Student: The target is the ribosomal silencing factor RsfS from Cyanobacteriota.

Its sequence: MLDQTQIQYTTNSPSTVGTSPDETRPLALTIAQAAEDRKGDNIVLLRVSEVCYLADYFVIVTGFSNVQVRAISAEIADQVEEQWQRLPLRVEGQSDASWVVMDYGDVIVHILKPQEREFYNLEAFWGHAERINFSTAPRG

The starting nanobody, numbered sequentially along the chain: QLQLVESGGGLVQAGGSMRLSCAASGSISGWVMGWHRQAPGKQRELVAAINDGSTEYDDSVKGRFTISRDNTKNTVYLQMNSLKVEDTAVYYCARISPQSPQYNYWGQGTQVTVSS

Predicted complex (target, then binder):
């Protein structure tokens, strides 16, 4: 699953698979829902397609402990594989789990502890991207 | 293409001090800059990071190391005090990528060796 020595996409080129913006947004929403199912906090989608050549969306979520960050990452991987039949191309940071990045190519997922989220401040860096707040309604 | 060049490493006795410098070929203002280190047989680890207003440190160096920056000189520094043998490593300067750590820009590294 994870290959720390290389970044590899599938054998299909972007021009033949996943070029539609509509397909990318539903994937980002699936990821956001999976993060919420594991109690991820402050879930934000940034549509970066017009300002970043590497991806169409970032999904940013807070986990409050290393264990929760790993659990959120695992839940995302499980739901995306189940619903989309896709695996991440690369996952970084799982050992320390203070900042985990799951790279699906068209969507990049950032799972950060609160201190790291404030310090790296990805939302301000990408502040000109369209921001879509995902529902954070309390789970009852 | 951004280039980062570290300097200031070498041999130092335990308890001693050393200052590393990282000269960038372009502007570093607005970027998170960091120092990482890699000891033999270990994975590269973050030592310290600095944004425009605050710093973050690994627990093993907190209180002993200080990261700083001079944006007008496009330079980042690491002041290392009370050095221990376990601080022996190659130290790398990095510009932290806001997309993913795999896209960080890295220098070639400078060796720091702490002898007992």
């Amino acid at each position: 699953m994870l290959d720390q020595t290389q970044i590899q996409y599938t054998t299909n080129s972007p021009s033949t698979v996943g070029t539609s913006p509509d397909e990318t947004r539903p994937l980002a929403l699936t990821i956001a829902q999976a993060a919420e199912d594991r109690k991820g906090d402050n879930i934000v989608l940034l549509r970066v397609s017009e300002v970043c050549y590497l991806a169409d969306y970032f999904v940013i979520v807070t986990g409050f402990s290393n264990v929760q960050v790993r659990a959120i990452s695992a839940e995302i991987a499980d739901q995306v594989e189940e619903q989309w039949q896709r695996l991440p191309l690369r996952v970084e940071g799982q050992s320390d789990a203070s900042w985990v990045v799951m790279d699906y190519g068209d969507v990049i997922v950032h799972i950060l502890k609160p201190q790291e989220r404030e310090f790296y401040n990805l939302e301000a860096f990408w502040g000109h991207a369209e921001r879509i707040n995902f529902s954070t309604a309390p789970r009852g | 293409q951004l280039q980062l060049v570290e300097s200031g490493g070498g041999l130092v006795q335990a308890g001693g001090s050393m200052r590393l410098s990282c000269a960038a070929s372009g502007s570093i203002s607005g970027w998170v800059m960091g120092w990482h280190r890699q000891a033999p047989g270990k994975q590269r680890e973050l030592v310290a990071a600095i944004n425009d207003g605050s710093t973050e440190y690994d627990d093993s160096v907190k209180g002993r190391f200080t990261i700083s920056r001079d944006n007008t000189k496009n330079t980042v520094y690491l002041q290392m005090n009370s050095l221990k043998v376990e601080d022996t490593a190659v130290y790398y300067c990095a510009r932290i990528s806001p997309q993913s750590p795999q896209y960080n820009y890295w220098g070639q590294g400078t060796q720091v060796t702490v002898s007992s």

Tutor: All structures and outcomes here are computed predictions, not measurements.

Student: Changing Q to A at position 102, in the binder's CDR3: good idea or bad idea for binding?

Tutor: Good idea, predicted affinity rises. Q102 hydrogen bonds to the target's strand residues R90 and D103 and rests against R90. Alanine gives up those bonds but still touches R90. The contacts don't explain the gain, though the bonds may not repay the cost of pinning down a flexible, polar side chain. A102 is carried forward.

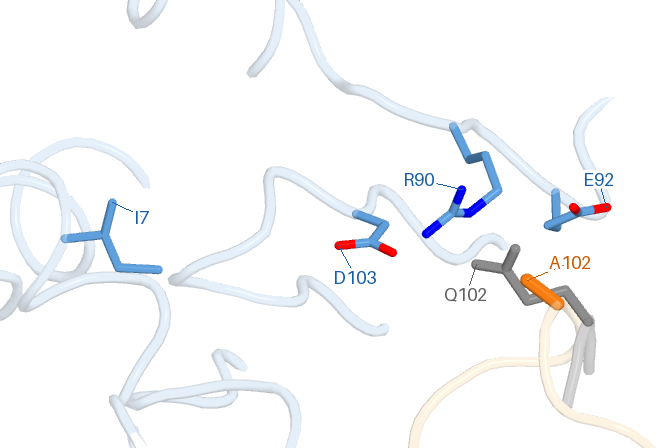
Q to A at position 102 near target I7, R90, E92 and D103, with the old side chain gray, the new one orange and target residues blue. Throughout, dashed lines are the polar contacts of just the one model drawn; only those that persist from model to model count as bonds in the text.

Student: Is the interaction likely to be reinforced by P to F at position 98, also in CDR3?

Tutor: No, likely badly undermined. P98 lies against the target's helical F125 and W126, and with phenylalanine the binder has no reliable placement. Another aromatic ring might seem a natural partner, but it may be too large, and the loop loses proline's stiffness.

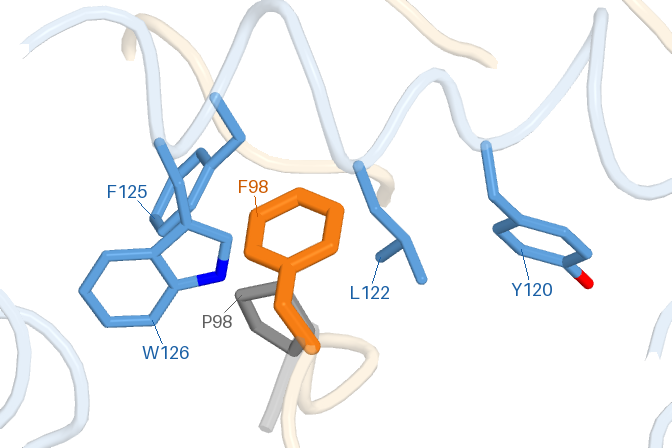
P to F at position 98, with target Y120, L122, F125 and W126.

Student: Does N to F at position 51, in CDR2, make this a better binder?

Tutor: No, a far worse one, by prediction. N51 touches the target's F119 and hydrogen bonds to its backbone. A phenylalanine side chain cannot make that bond, which may be why this mutant has no convincing bound structure.

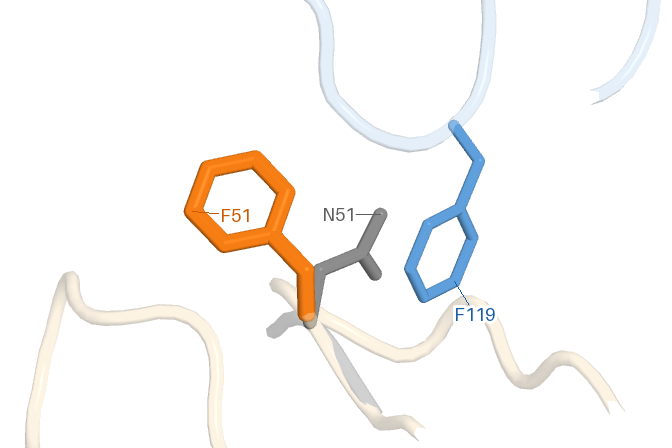
N to F at position 51, overlaid on the earlier design's pose beside target F119.

Student: After I to L at position 50, next door, how well does the nanobody bind?

Tutor: Probably much less well than before. I50 only grazes the target's F119, yet with leucine the binding arrangement becomes uncertain. So slight a contact doesn't account for the loss. Perhaps isoleucine's branching helps hold CDR2 in shape.

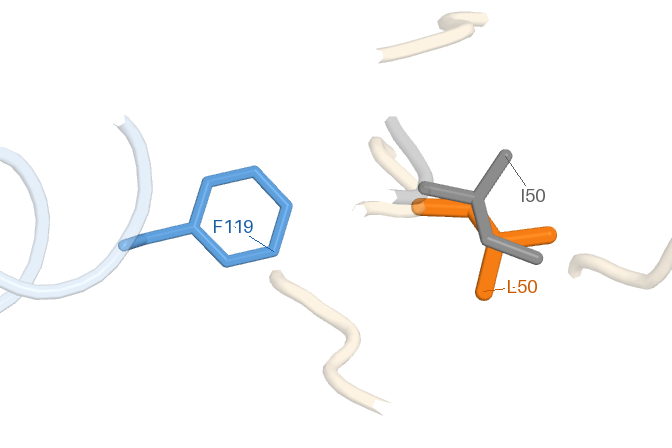
I to L at position 50, with target F119.

Student: What about P to V at position 98: good idea or bad?

Tutor: Bad idea; predicted binding drops sharply. Valine is nonpolar and close to proline in size, but the fit against the target's F125 and W126 gives way to an unreliable model. That suggests bulk is not the only issue here, and that proline's ring itself matters.

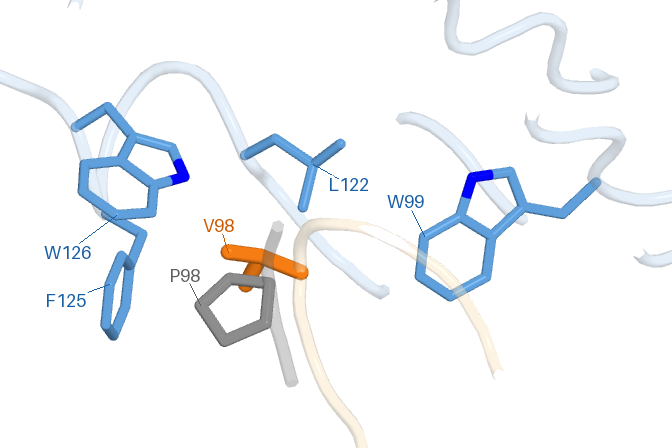
P to V at position 98, overlaid on the earlier design's pose with target W99, L122, F125 and W126.

Student: Is P to E at position 101, in CDR3, likely to strengthen the interaction?

Tutor: No, it likely weakens it greatly. In the best design so far, P101 sits on the target's strand residues E92 and V101. The mutant can't be placed with confidence. Glutamate would bring a negative charge near E92 and could loosen the loop, and either might be responsible.

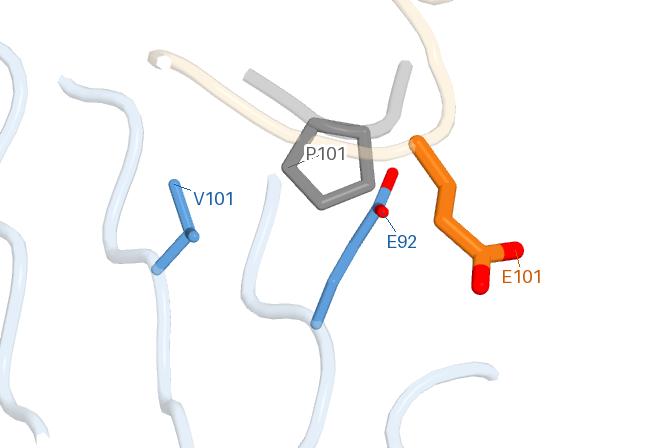
P to E at position 101, with target E92 and V101.

Student: Does N to D at position 51 improve the binder?

Tutor: No, it is predicted to be much worse, with no dependable pose. Aspartate has nearly asparagine's shape, but it is charged and lacks the amide's hydrogen bond donor. If N51 donates to the backbone of the target's F119, that would explain why neither aspartate nor phenylalanine can stand in.

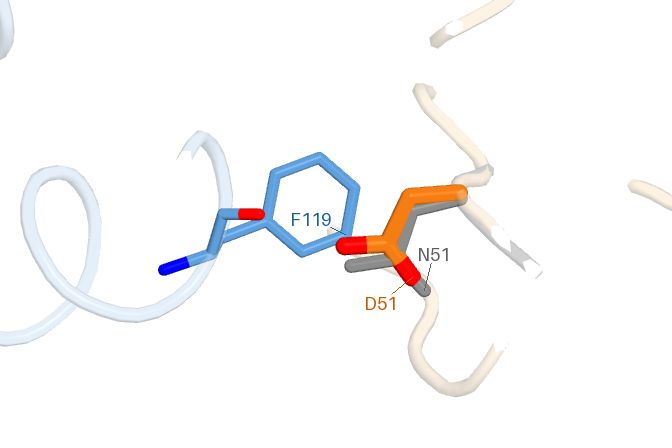
N to D at position 51, overlaid on the earlier design's pose beside target F119.

Student: After V to F at position 32, in CDR1, how well does it bind?

Tutor: Probably far less well. V32 nestles against F119 and Y120 on a target helix, whereas the mutant's position on the target is unresolved. There may simply be no room for phenylalanine beside those rings.

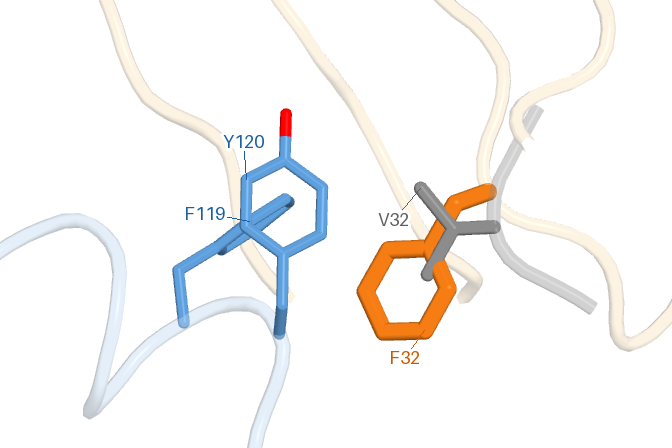
V to F at position 32, with target F119 and Y120.

Student: And P to S at position 98: good or bad for binding?

Tutor: Bad; expected affinity falls steeply, and no trustworthy complex emerges. Serine is small and polar, with little to offer the target's F125 and W126 in place of proline's nonpolar ring. With phenylalanine and valine also losing, I infer that the site needs proline's particular shape, its backbone constraint, or both.

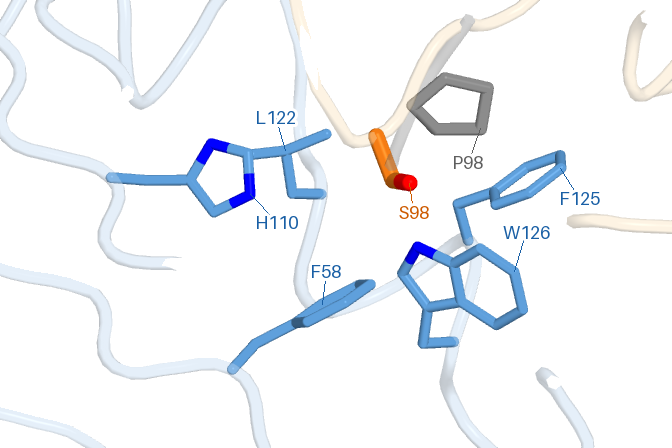
P to S at position 98, with target F58, H110, L122, F125 and W126.

Student: Is the interaction likely to be reinforced by V to A at position 32?

Tutor: No, likely severely undermined, and the pose is again in doubt. Alanine may be too short to reach the target's F119 and Y120 as valine does. Taken with the phenylalanine mutant, this points to a narrow size preference.

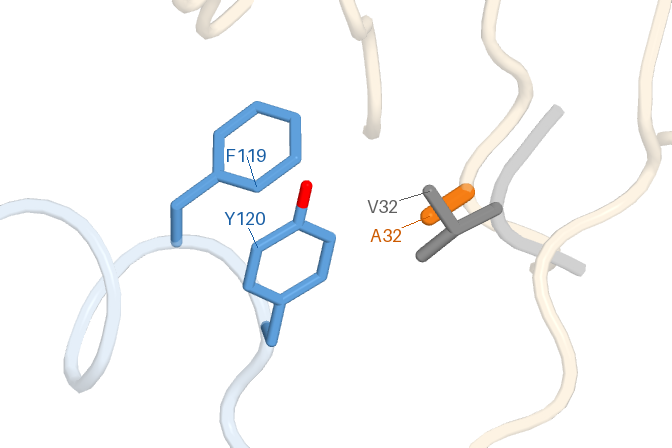
V to A at position 32, with target F119 and Y120.

Student: Does I to M at position 96, in CDR3, make a better binder?

Tutor: No, a much worse one in the predictions. I96 leans on the target's W99, in a strand, and Y120, in a helix. With methionine there are no reliable contacts to compare. It is hydrophobic too, but its longer, more flexible chain may fill that space less snugly than branched isoleucine.

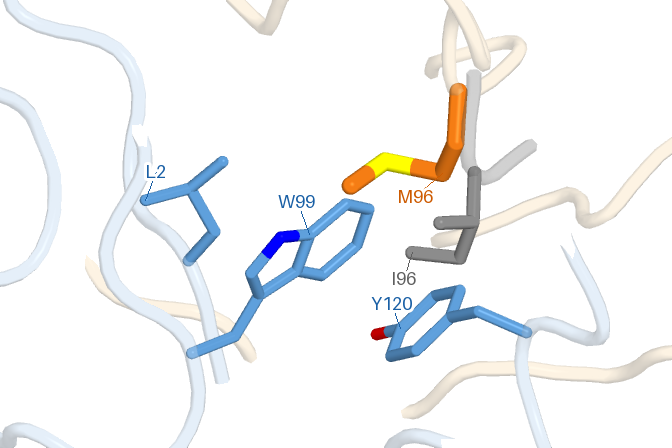
I to M at position 96, with target L2, W99 and Y120.

Student: After A to F at position 49, in CDR2, how does binding fare?

Tutor: Probably far worse than before. A49 puts its methyl group against the target's F119, and the mutant finds no clear way to sit. A whole ring in that space could push the surfaces apart.

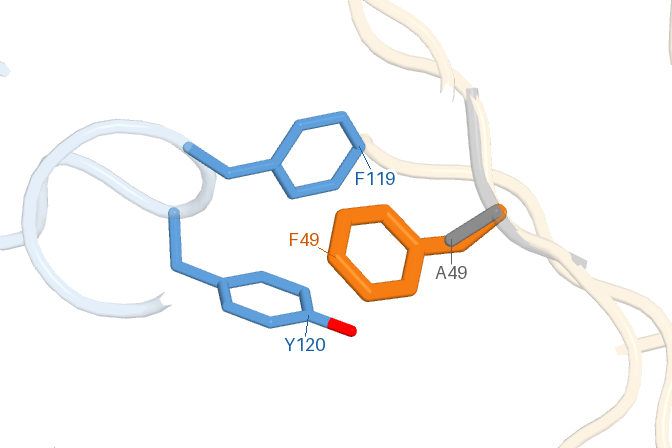
A to F at position 49, overlaid on the earlier design's pose with target F119 and Y120.

Student: Changing E to Y at position 56, in CDR2: good idea or bad?

Tutor: Good idea, modelled affinity rises. E56 hydrogen bonds to the target's Q115 and touches Q115 and F119, but its negative charge lies near the target's E116. Tyrosine lies against these same helical residues and hydrogen bonds to E116 instead, so a repulsion seems to become an attraction. Elsewhere, the binder's D58 is no longer close to the target's like-charged D96, which may also help. Y56 joins A102 in the best design so far.

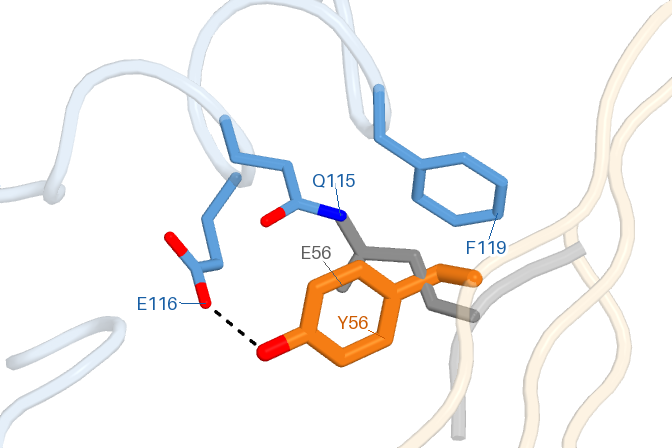
E to Y at position 56, with target Q115, E116 and F119.

Student: Is A to T at position 49 likely to reinforce the interaction?

Tutor: No, it likely falls far below the best design so far. Alanine's contact with the target's F119 gives way to an uncertain placement. Threonine is only modestly larger, though branched and polar. Since phenylalanine loses too, the space appears to be very tight.

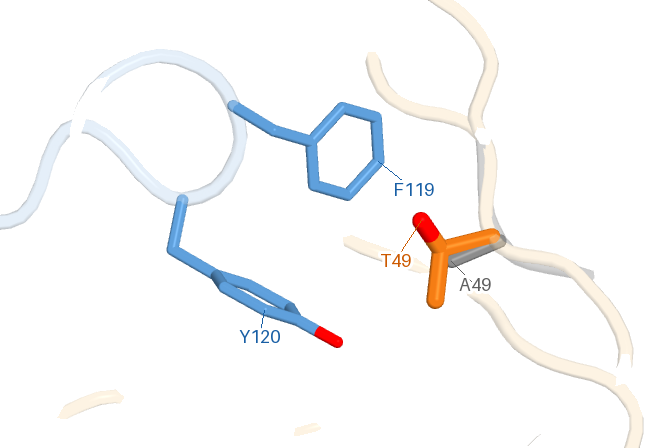
A to T at position 49, overlaid on the earlier design's pose with target F119 and Y120.

Student: Does Q to V at position 99, in CDR3, make this a better binder?

Tutor: Yes, a far better one, by prediction. In the best design so far, Q99 touches the target's F58 and W126 and makes a backbone hydrogen bond to its H110. Valine keeps all of that and also meets the target's loop residue L54. A compact, nonpolar side chain plausibly suits this hydrophobic patch better than a flexible amide does. V99 is kept.

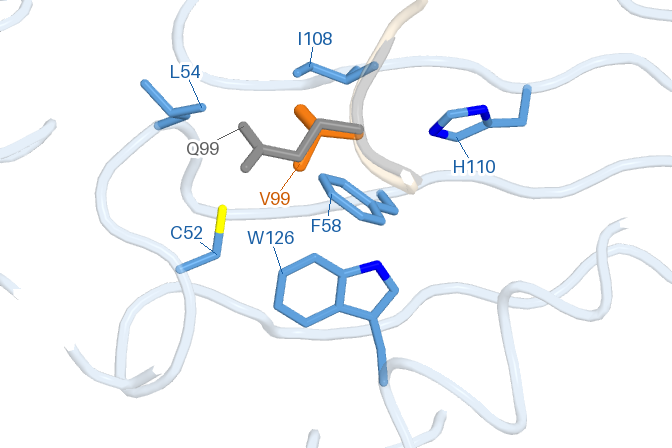
Q to V at position 99, with target C52, L54, F58, I108, H110 and W126.

Student: Which design ranks highest overall?

Tutor: The one combining E to Y at position 56, Q to V at position 99 and Q to A at position 102. It is predicted to bind far better than the start, and its interface is modelled with confidence.

Its sequence: QLQLVESGGGLVQAGGSMRLSCAASGSISGWVMGWHRQAPGKQRELVAAINDGSTYYDDSVKGRFTISRDNTKNTVYLQMNSLKVEDTAVYYCARISPVSPAYNYWGQGTQVTVSS

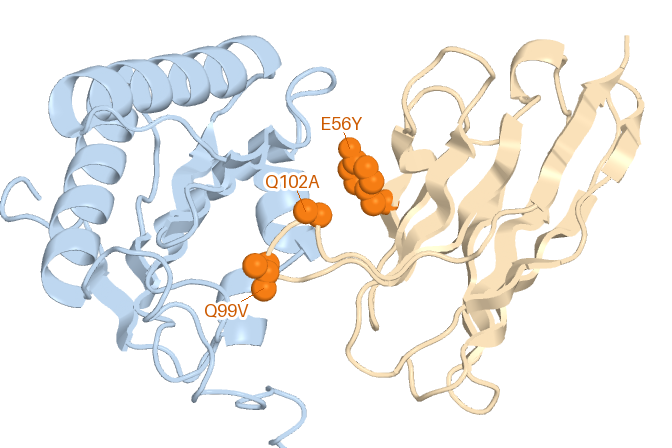
The whole final complex, with the target pale blue, the binder pale orange and side chains that differ from the start as orange spheres.

Student: So what does this target want from a binder?

Tutor: The predictions favor closely fitted side chains on a largely aromatic surface. Around the target's F119 and Y120, that means a tiny A49, a medium-sized V32 and a branched I96 on the binder, with N51's amide bonding to the target's backbone and isoleucine retained at 50. At binder position 56, they favor a neutral tyrosine that can touch the target's F119 and hydrogen bond to its E116.

In CDR3, they favor proline at 98 against the target's F125 and W126, valine at 99 against its L54, F58 and W126, and proline at 101 against its E92 and V101. Alanine suffices at 102. The binder's W31 and Y103 touch the target's F125 and L54 respectively, though no mutant tests them.

The predictions argue against acidic side chains near the target's E92 or E116, extra bulk at binder position 49, resizing at 32 and replacing either CDR3 proline. Even mild-looking changes at binder positions 50, 51 and 96 carry a large predicted cost, so similar chemistry is no guarantee of a similar fit.